Redesigning a minibinder for an IPExxxVDY family protein

The target is an IPExxxVDY family protein from a Cytophagales bacterium, possibly just one domain of it: MQYRSFTSMVKRSKLQIDYEYDFRVVGLIAAIKEYKLAWALNKQLHWRFIKEADHVLDFKADQRLVISHFAYLREHTGFRLLKNRAVEHTGQSRPFLIPERKNYDYWLLVYGDPLPSEFTALLEDLNHINWIQYCKEEPLEDLRSKDNLII

The starting binder is a 94-residue minibinder: SSELYLFVYIDLDDEDIDEEELEELEKARKKAEEFVEERAGENPDTLVLKLFDLLEDIEEESDVKVKASVSEDEDGDIYFEVELKPDKRKKKKR

Predicted complex (target, then binder):
Amino acid sequence: MQYRSFTSMVKRSKLQIDYEYDFRVVGLIAAIKEYKLAWALNKQLHWRFIKEADHVLDFKADQRLVISHFAYLREHTGFRLLKNRAVEHTGQSRPFLIPERKNYDYWLLVYGDPLPSEFTALLEDLNHINWIQYCKEEPLEDLRSKDNLII
Amino acid sequence: SSELYLFVYIDLDDEDIDEEELEELEKARKKAEEFVEERAGENPDTLVLKLFDLLEDIEEESDVKVKASVSEDEDGDIYFEVELKPDKRKKKKR
């Protein structure tokens, strides 16, 4: 499956310093399979989420997390959908992408520095999706594990 | 008019897969392919939802893990892609 074009070309200016956190993040409570959520977002918001390679995190002590990952990226904007509970990991329990917020099922990363009104509209749109029970922006400064969201 | 295209493949690269596991994966693949063939002509969006239900049943009834991606092009055609692999967690629980 092709990327959503322009991935390597989205860096329009080398003068624009790419800090680690060039996104905002929304937590979603949605007790459904990730591919159903991605499809619902695509149909209701006219997005084009495509399954991407899993997000793999390697930690010390040979601990590894494999996180389901969808993306809909454009030149300067876009979204990533990450499942909070790992689909694969080393060990007996299923660890979380953001362990301090185990109540969320998914993280929606929002790129492109949206205007406040655009972000408010996004939250409203998410709230109207039947399978999403709850959504809330989590300030990155409140997340100890925020580095796990960097792809 | 729009169409639904189903693509099912089995991921062998990162797994030690025995004959029984492979048979189970091939059974799941055939079940999905036959499911779509039997419903040729149905509304594609409705078929997507039925496929979701089928995939969940497959995961619940067998030692198979399902990854899926569903996309729609400019012409309204739906590409339903499914990757099947052994669910080693279920076998470990036994």
């Amino acid at each position: 499956m092709q990327y959503r074009s322009f991935t390597s070309m989205v860096k329009r200016s080398k003068l624009q310093i790419d800090y680690e956190y060039d996104f905002r993040v929304v937590g979603l409570i949605a007790a459904i399979k990730e591919y159903k959520l991605a499809w619902a977002l695509n149909k209701q918001l006219h997005w084009r989420f495509i399954k991407e390679a899993d997000h793999v995190l390697d930690f010390k002590a040979d601990q590894r997390l494999v996180i389901s990952h969808f993306a809909y990226l454009r030149e300067h904007t876009g979204f990533r959908l990450l499942k909070n509970r790992a689909v694969e990991h080393t060990g007996q329990s299923r660890p979380f992408l953001i362990p301090e917020r185990k109540n969320y099922d998914y993280w929606l990363l929002v790129y492109g520095d949206p205007l406040p009104s655009e972000f408010t509209a996004l939250l409203e749109d998410l709230n109207h999706i039947n399978w999403i029970q709850y959504c809330k922006e989590e300030p990155l400064e409140d997340l100890r594990s925020k580095d796990n969201l960097i792809i | 008019s729009s169409e639904l295209y189903l693509f099912v493949y089995i991921d062998l690269d990162d797994e030690d897969i025995d004959e029984e596991e492979l048979e189970e994966l091939e059974k799941a693949r055939k079940k999905a392919e036959e499911f779509v063939e039997e419903r040729a002509g149905e509304n594609p969006d409705t078929l997507v939802l039925k496929l979701f239900d089928l995939l969940e049943d497959i995961e619940e009834e067998s030692d198979v893990k399902v990854k899926a991606s569903v996309s729609e092009d400019e012409d309204g055609d739906i590409y339903f892609e499914v990757e099947l692999k052994p669910d080693k967690r279920k076998k470990k629980k036994r």

The site centers on a helical stretch of the target carrying Tyr35, Lys36, Trp39, Asn42 and Lys43. Around it are loop residues Lys33, Arg48 to Lys51, Asp54, Arg85 and Trp131, and strand residues Phe70 and Val87 to His89. The starting binder meets this surface mainly with its second helix and second strand.

Nothing here has been tested at the bench: the structures and all effects on binding are a model's predictions. Each mutant is built on, and compared with, the best design so far, which I call the template. All changes are in the binder, and target residues are labelled as such.

1. Computationally, the binder carrying Glu56 to Tyr and Ser71 to Thr binds far less favorably than the starting template. Glu56, in the second helix, lies against target Lys33 and forms a salt bridge with target Lys36, while Ser71, in the second strand, only grazes target Trp39. The mutant cannot be placed reliably on the target. Losing an acid beside two lysines is a plausible cause, though the two changes can't be separated.

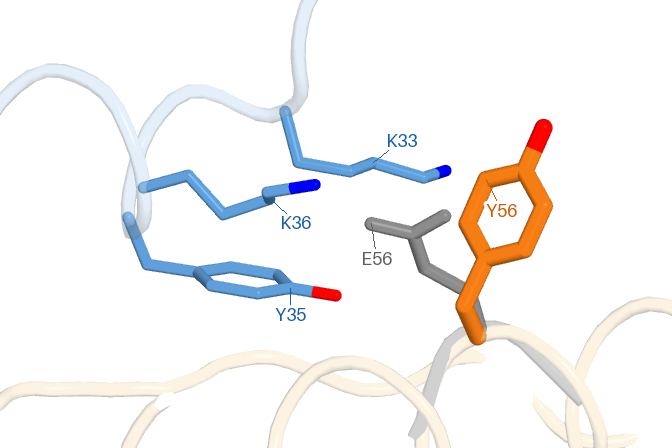
Glu56 to Tyr overlaid on the template's pose near target Lys33, Tyr35 and Lys36, with the old side chain gray, the new one orange and the target blue. The close-ups each come from a single predicted structure, whose polar contacts are dashed; the description keeps to bonds found in a majority of the models.

2. The mutant with Glu56 to Asp and Val70 to Ile is predicted to gain affinity. Asp56 keeps the salt bridge to target Lys36 but no longer rests against target Lys33. In the second strand, Val70 touched target Trp39, and Ile70 reaches target Tyr35 as well. Binder Phe52 also picks up target Trp131. Better filling of this aromatic patch may explain the gain. Both changes go into the template.

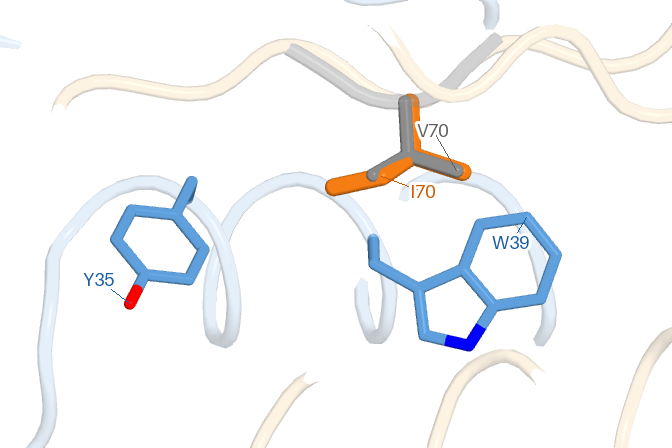
Val70 to Ile beside target Tyr35 and Trp39.

3. With Val48 to Arg, Phe52 to Leu and Leu55 to Phe, all in the second helix, the model says the mutant binds much worse. In the template, Val48 sits on target Trp39, Phe52 contacts target Tyr35, Lys36, Trp39 and Trp131, and Leu55 brushes target Tyr35. No dependable complex emerges. Shrinking the central ring and adding a positive charge to a hydrophobic patch could each be responsible.

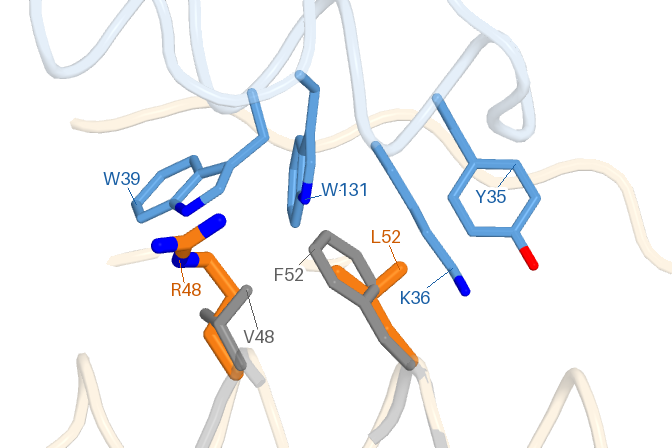
Phe52 to Leu and Val48 to Arg overlaid on the template's pose, with target Tyr35, Lys36, Trp39 and Trp131.

4. For Asp56 to Arg, Lys65 to Tyr and Ile70 to Tyr, predicted binding falls far short of the template's. Its position on the target is uncertain, so only the old contacts can guide us. Arg56 would put a positive charge where Asp paired with target Lys36, and Tyr70 may be too large for the space by target Tyr35 and Trp39. Lys65, in the second strand, was only lightly touching target Val87 and Glu88.

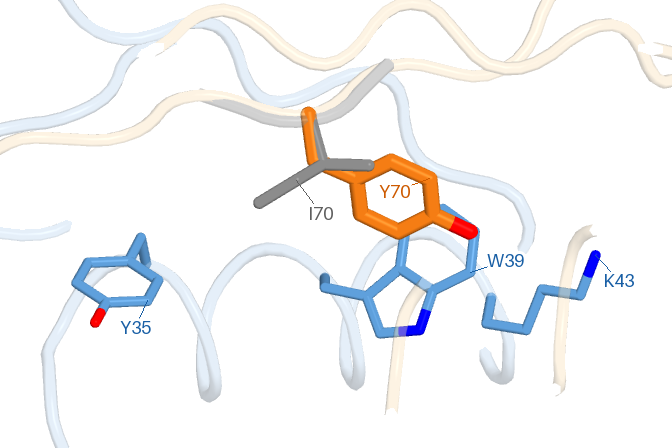
Ile70 to Tyr overlaid on the template's pose, with target Tyr35, Trp39 and Lys43.

5. Computationally, combining Leu55 to Val, Lys67 to Asn and Ala68 to Glu is highly unfavorable. Lys67 and Ala68 are in the second strand, the former paired with target Asp54 and the latter tucked against target Tyr35, which Leu55 also skims. The model finds no convincing binding mode. My main suspect is the larger, charged Glu against the tyrosine ring, although the salt bridge is removed too.

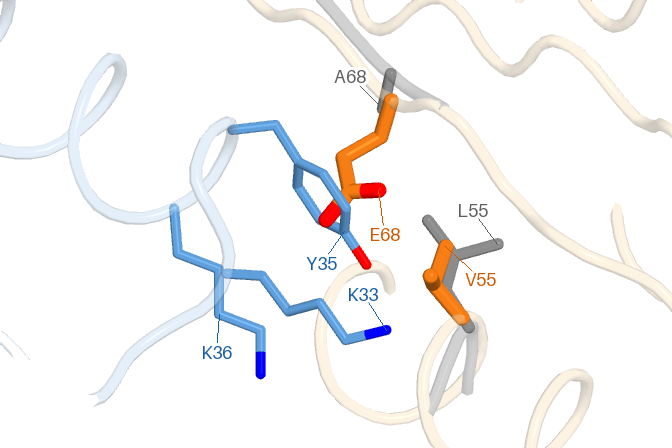
Ala68 to Glu and Leu55 to Val overlaid on the template's pose, with target Lys33, Tyr35 and Lys36.

6. The mutant with Asp56 to Glu and Ala68 to Gly is expected to lose affinity. Glu56 still pairs with target Lys36, but Gly68 makes only glancing contact with target Tyr35, Lys51 and Phe70. Binder Ile70 loses target Tyr35, and binder Ser69 loses its hydrogen bond to the backbone of target Lys51, although binder Phe80 now reaches the tyrosine. The alanine's methyl group may help keep this strand seated.

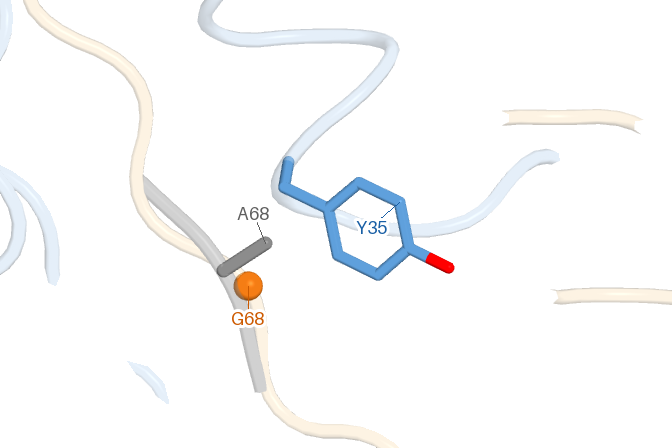
Ala68 to Gly beside target Tyr35.

7. With Leu55 to Ser, Ala68 to Tyr and Ile70 to Phe, the mutant is predicted to bind far worse. All three original side chains touch target Tyr35, Leu55 only just, and Ile70 also meets target Trp39. The modelled arrangement is unreliable, but two new rings on the same face of the strand would probably crowd the target's own aromatics.

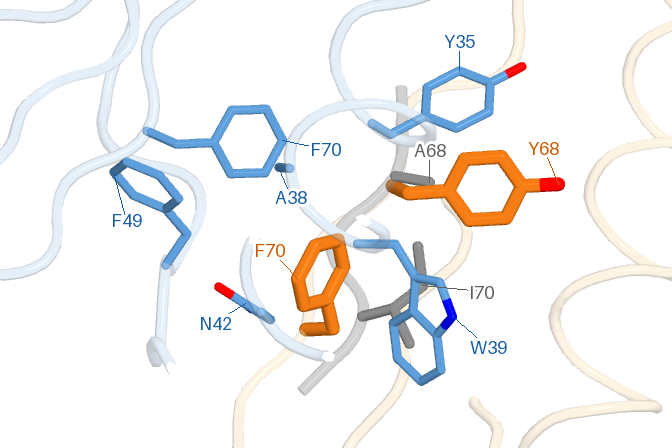
Ile70 to Phe and Ala68 to Tyr among target Tyr35, Ala38, Trp39, Asn42, Phe49 and Phe70.

8. For Val48 to Ser with Ala68 to Ile, computed binding underperforms the template by a wide margin. Ser offers less hydrophobic surface to target Trp39, and Ile puts a branched side chain where a methyl group met target Tyr35. Either could be the problem, and there is no trustworthy structure to decide between them.

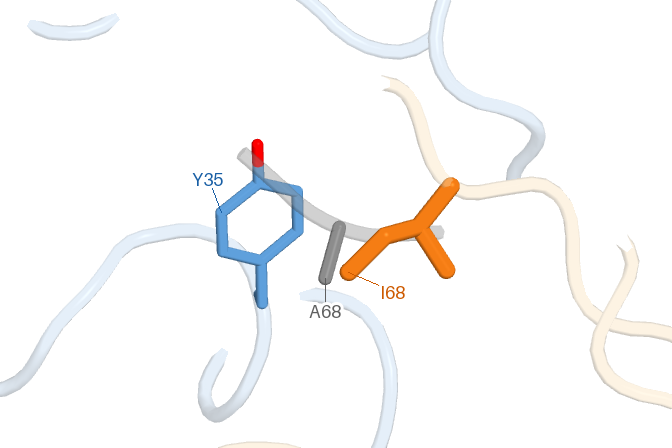
Ala68 to Ile beside target Tyr35.

9. Computationally, the binder carrying Leu55 to Pro, Asp56 to Asn and Val66 to Lys compares very poorly with the template. Leu55 and the strand residue Val66 both lie at the edge of target Tyr35, and Asp56 pairs with target Lys36. The complex is left unresolved. Proline tends to disrupt a helix, Asn cannot form the salt bridge, and Lys adds charge near the ring, so all three are candidates.

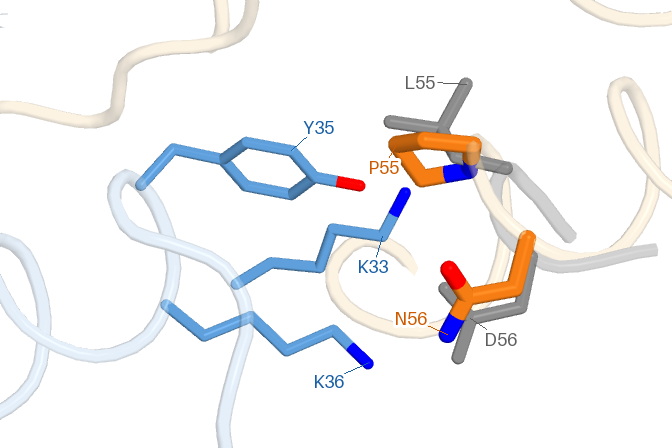
Asp56 to Asn and Leu55 to Pro overlaid on the template's pose, with target Lys33, Tyr35 and Lys36.

10. The mutant with Asp56 to Glu, Glu59 to Met and Ile78 to Val is predicted to lose a great deal of affinity. No reliable placement is found. Glu56 could still pair with target Lys36 in mutant 6, and Ile78, in the third strand, has no steady target contact in the template. That points toward the helix's lost salt bridge from Glu59 to target Lys33, without proving it.

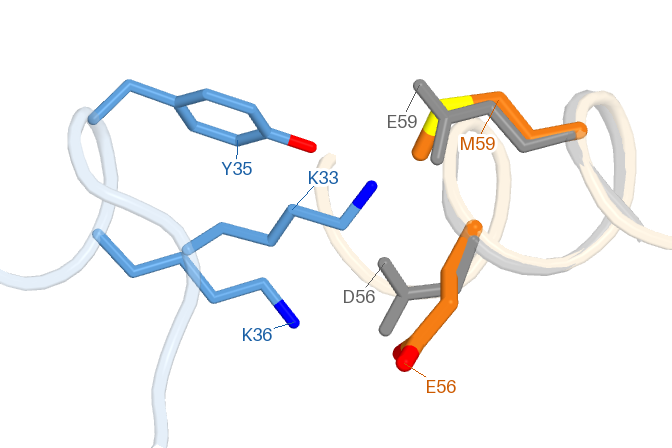
Asp56 to Glu and Glu59 to Met overlaid on the template's pose, with target Lys33, Tyr35 and Lys36.

11. With Phe52 to Ala, Ala68 to Gln and Lys85 to Asn, the mutant binds much worse in the model. It removes the ring spanning the target's aromatic patch, adds polar bulk against target Tyr35, and gives up the third strand's salt bridge to target Glu88. The predicted complex is too uncertain to apportion blame.

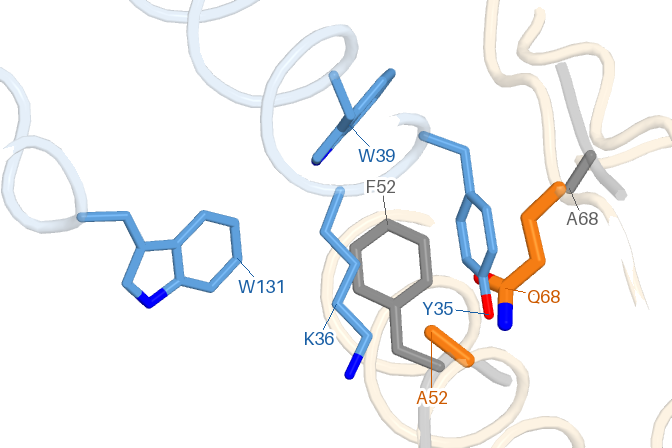
Phe52 to Ala and Ala68 to Gln overlaid on the template's pose, with target Tyr35, Lys36, Trp39 and Trp131.

12. For Val66 to Ile with Ala68 to Met, predicted binding trails the template badly. Both changes add hydrophobic bulk near target Tyr35, which Val66 grazes and Ala68 sits against. The model cannot settle on a bound structure. If even flexible, nonpolar Met is a poor fit, the limit at position 68 is probably space.

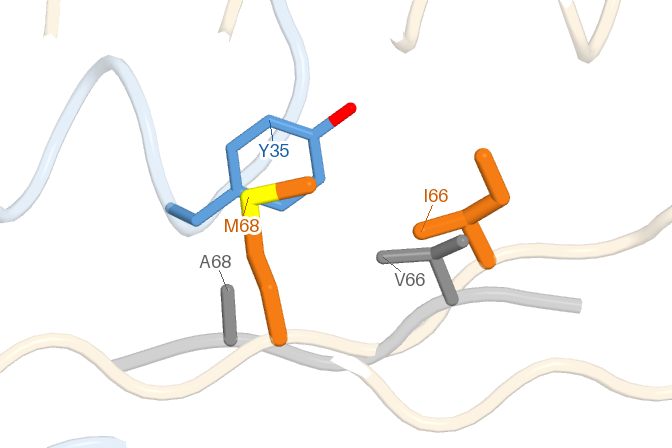
Ala68 to Met and Val66 to Ile beside target Tyr35.

13. Computationally, Lys65 to Asn with Ala68 to Phe is strongly unfavorable. Again the docking is unreliable. Lys65 has only marginal contact with target Val87 and Glu88 to lose, so the likelier cause is a ring competing for room with target Tyr35.

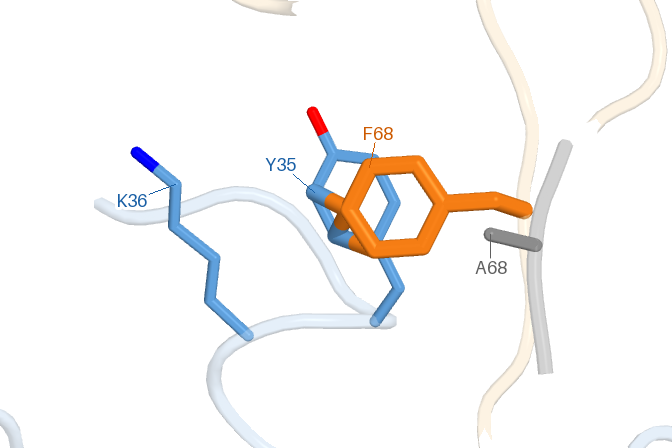
Ala68 to Phe near target Tyr35 and Lys36.

14. The mutant with Val48 to Ser and Glu72 to Met is expected to lose affinity heavily. Ser48 still touches target Trp39 and hydrogen-bonds to it. Met72, in the second strand, lies against target Asn42 and Lys43 but gives up Glu72's salt bridge to that lysine. Binder Asp45 gains contact with target Trp39 and Lys43, while binder Ser69 loses its hydrogen bond and binder Lys67 comes close to target Lys51, a like charge. The new contacts apparently don't make up for those costs.

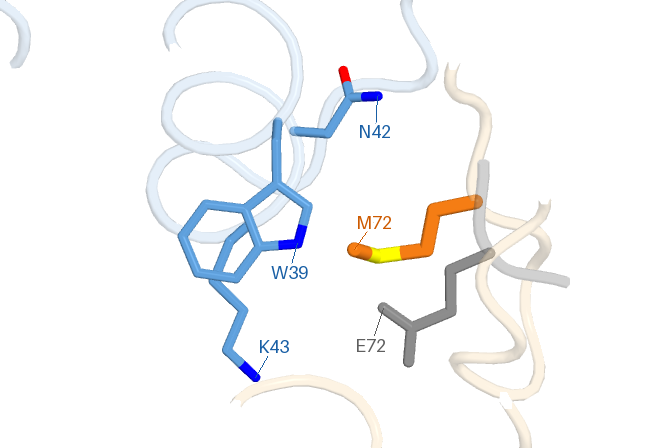
Glu72 to Met near target Trp39, Asn42 and Lys43.

15. With Phe52 to Met and Asp56 to Glu, the mutant is predicted to bind worse. Met52 keeps target Tyr35, Lys36 and Trp39 but misses target Trp131. Glu56 retains the salt bridge to target Lys36 and also touches target Lys33, and binder Asp53 now pairs with target Lys36 too. Extra charge pairing seems not to replace the flat ring, though the return to Glu may itself cost something.

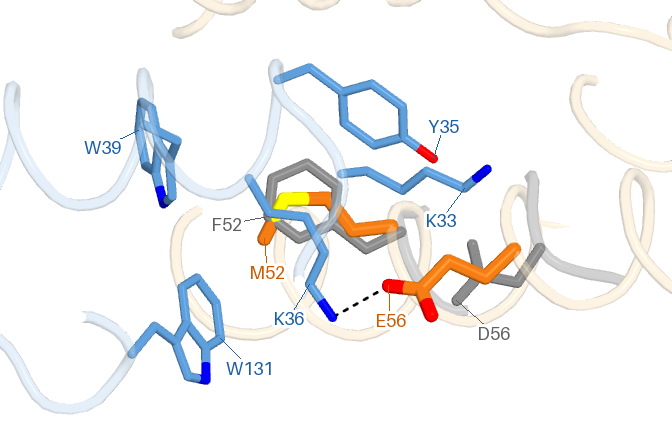
Phe52 to Met and Asp56 to Glu, with target Lys33, Tyr35, Lys36, Trp39 and Trp131.

16. For Lys65 to Arg with Ser71 to Leu, predicted binding outperforms the template. Where Lys65 only brushed target Val87 and Glu88, Arg65 forms a salt bridge with the glutamate. Ser71 had no steady contact, whereas Leu71 rests on target Arg48 and Ile50. Binder Val66 also settles against target Tyr35. Both changes appear to use spare surface along the strand, and both are carried forward.

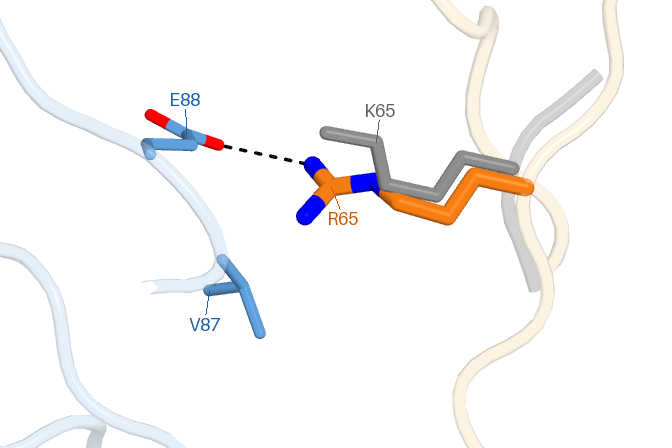
Lys65 to Arg beside target Val87 and Glu88.

17. Computationally, the binder carrying Ser2 to Pro, Lys67 to Glu and Arg89 to Glu binds more favorably than the template. Position 2, in a loop, makes no steady target contact either way. Arg89, in the third helix, had none either, but Glu89 touches target Glu88 and hydrogen-bonds to the backbone of target His89. Binder Lys92 bonds to that backbone too, and binder Arg65 now rests on target Val87. Glu67 contacts target Lys51 but trades a salt bridge with target Asp54 for a like-charge approach, so its contacts don't clearly explain a gain. The third helix's new foothold may matter more. All three changes are kept.

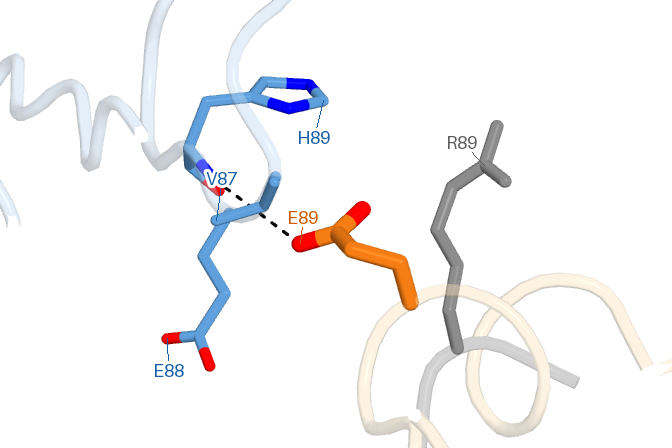
Arg89 to Glu beside target Val87, Glu88 and His89.

Mutant 17 is the best design overall, with a confidently modelled interface and predicted binding far better than the start's. It carries Pro2, Asp56, Arg65, Glu67, Ile70, Leu71 and Glu89: SPELYLFVYIDLDDEDIDEEELEELEKARKKAEEFVEERAGENPDTLVLKLFDLLDDIEEESDVRVEASILEDEDGDIYFEVELKPDKEKKKKR

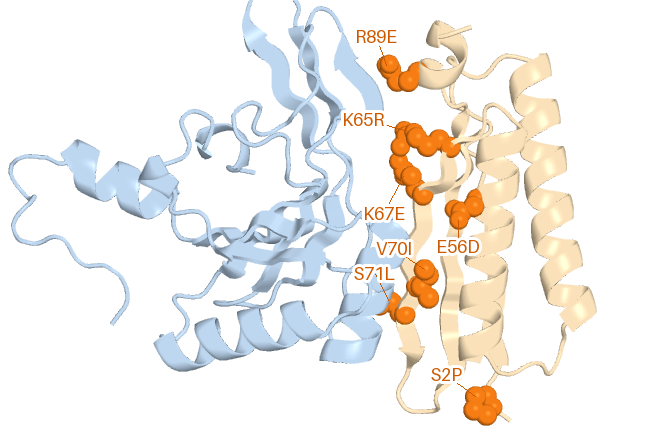
The final complex, with the target pale blue, the binder pale orange and the side chains that differ from the start shown as orange spheres.

So what does this target want? No change was tested alone, so these are patterns rather than individual verdicts. The predictions favor a close hydrophobic fit around target Tyr35 and Trp39, using binder Val48, an aromatic Phe52, a small Ala68 and a medium-sized, aliphatic Ile70, with Leu55 and Val66 alongside.

Around that patch, they favor acids facing the target's lysines: binder Asp45 and Glu72 for target Lys43, binder Asp56 for target Lys36, and binder Glu59 for target Lys33. The strand also holds on through hydrogen bonds from binder Ser69, Ile70 and Glu72 to target Lys51, Asn42 and Arg48. The gains in predicted affinity include additions at the rim, with binder Leu71 on target Arg48 and Ile50, binder Arg65 paired with target Glu88, and the third helix bonded to the backbone of target His89.

The predictions argue against replacing binder Ala68 with anything larger or with Gly, putting a ring at 70, removing the ring at 52, making 48 polar, or neutralizing the acids at 56, 59 and 72. Like charges remain close in the final model, binder Glu67 with target Asp54 and binder Lys93 with target Arg85, so treat those as tolerated rather than as features to copy.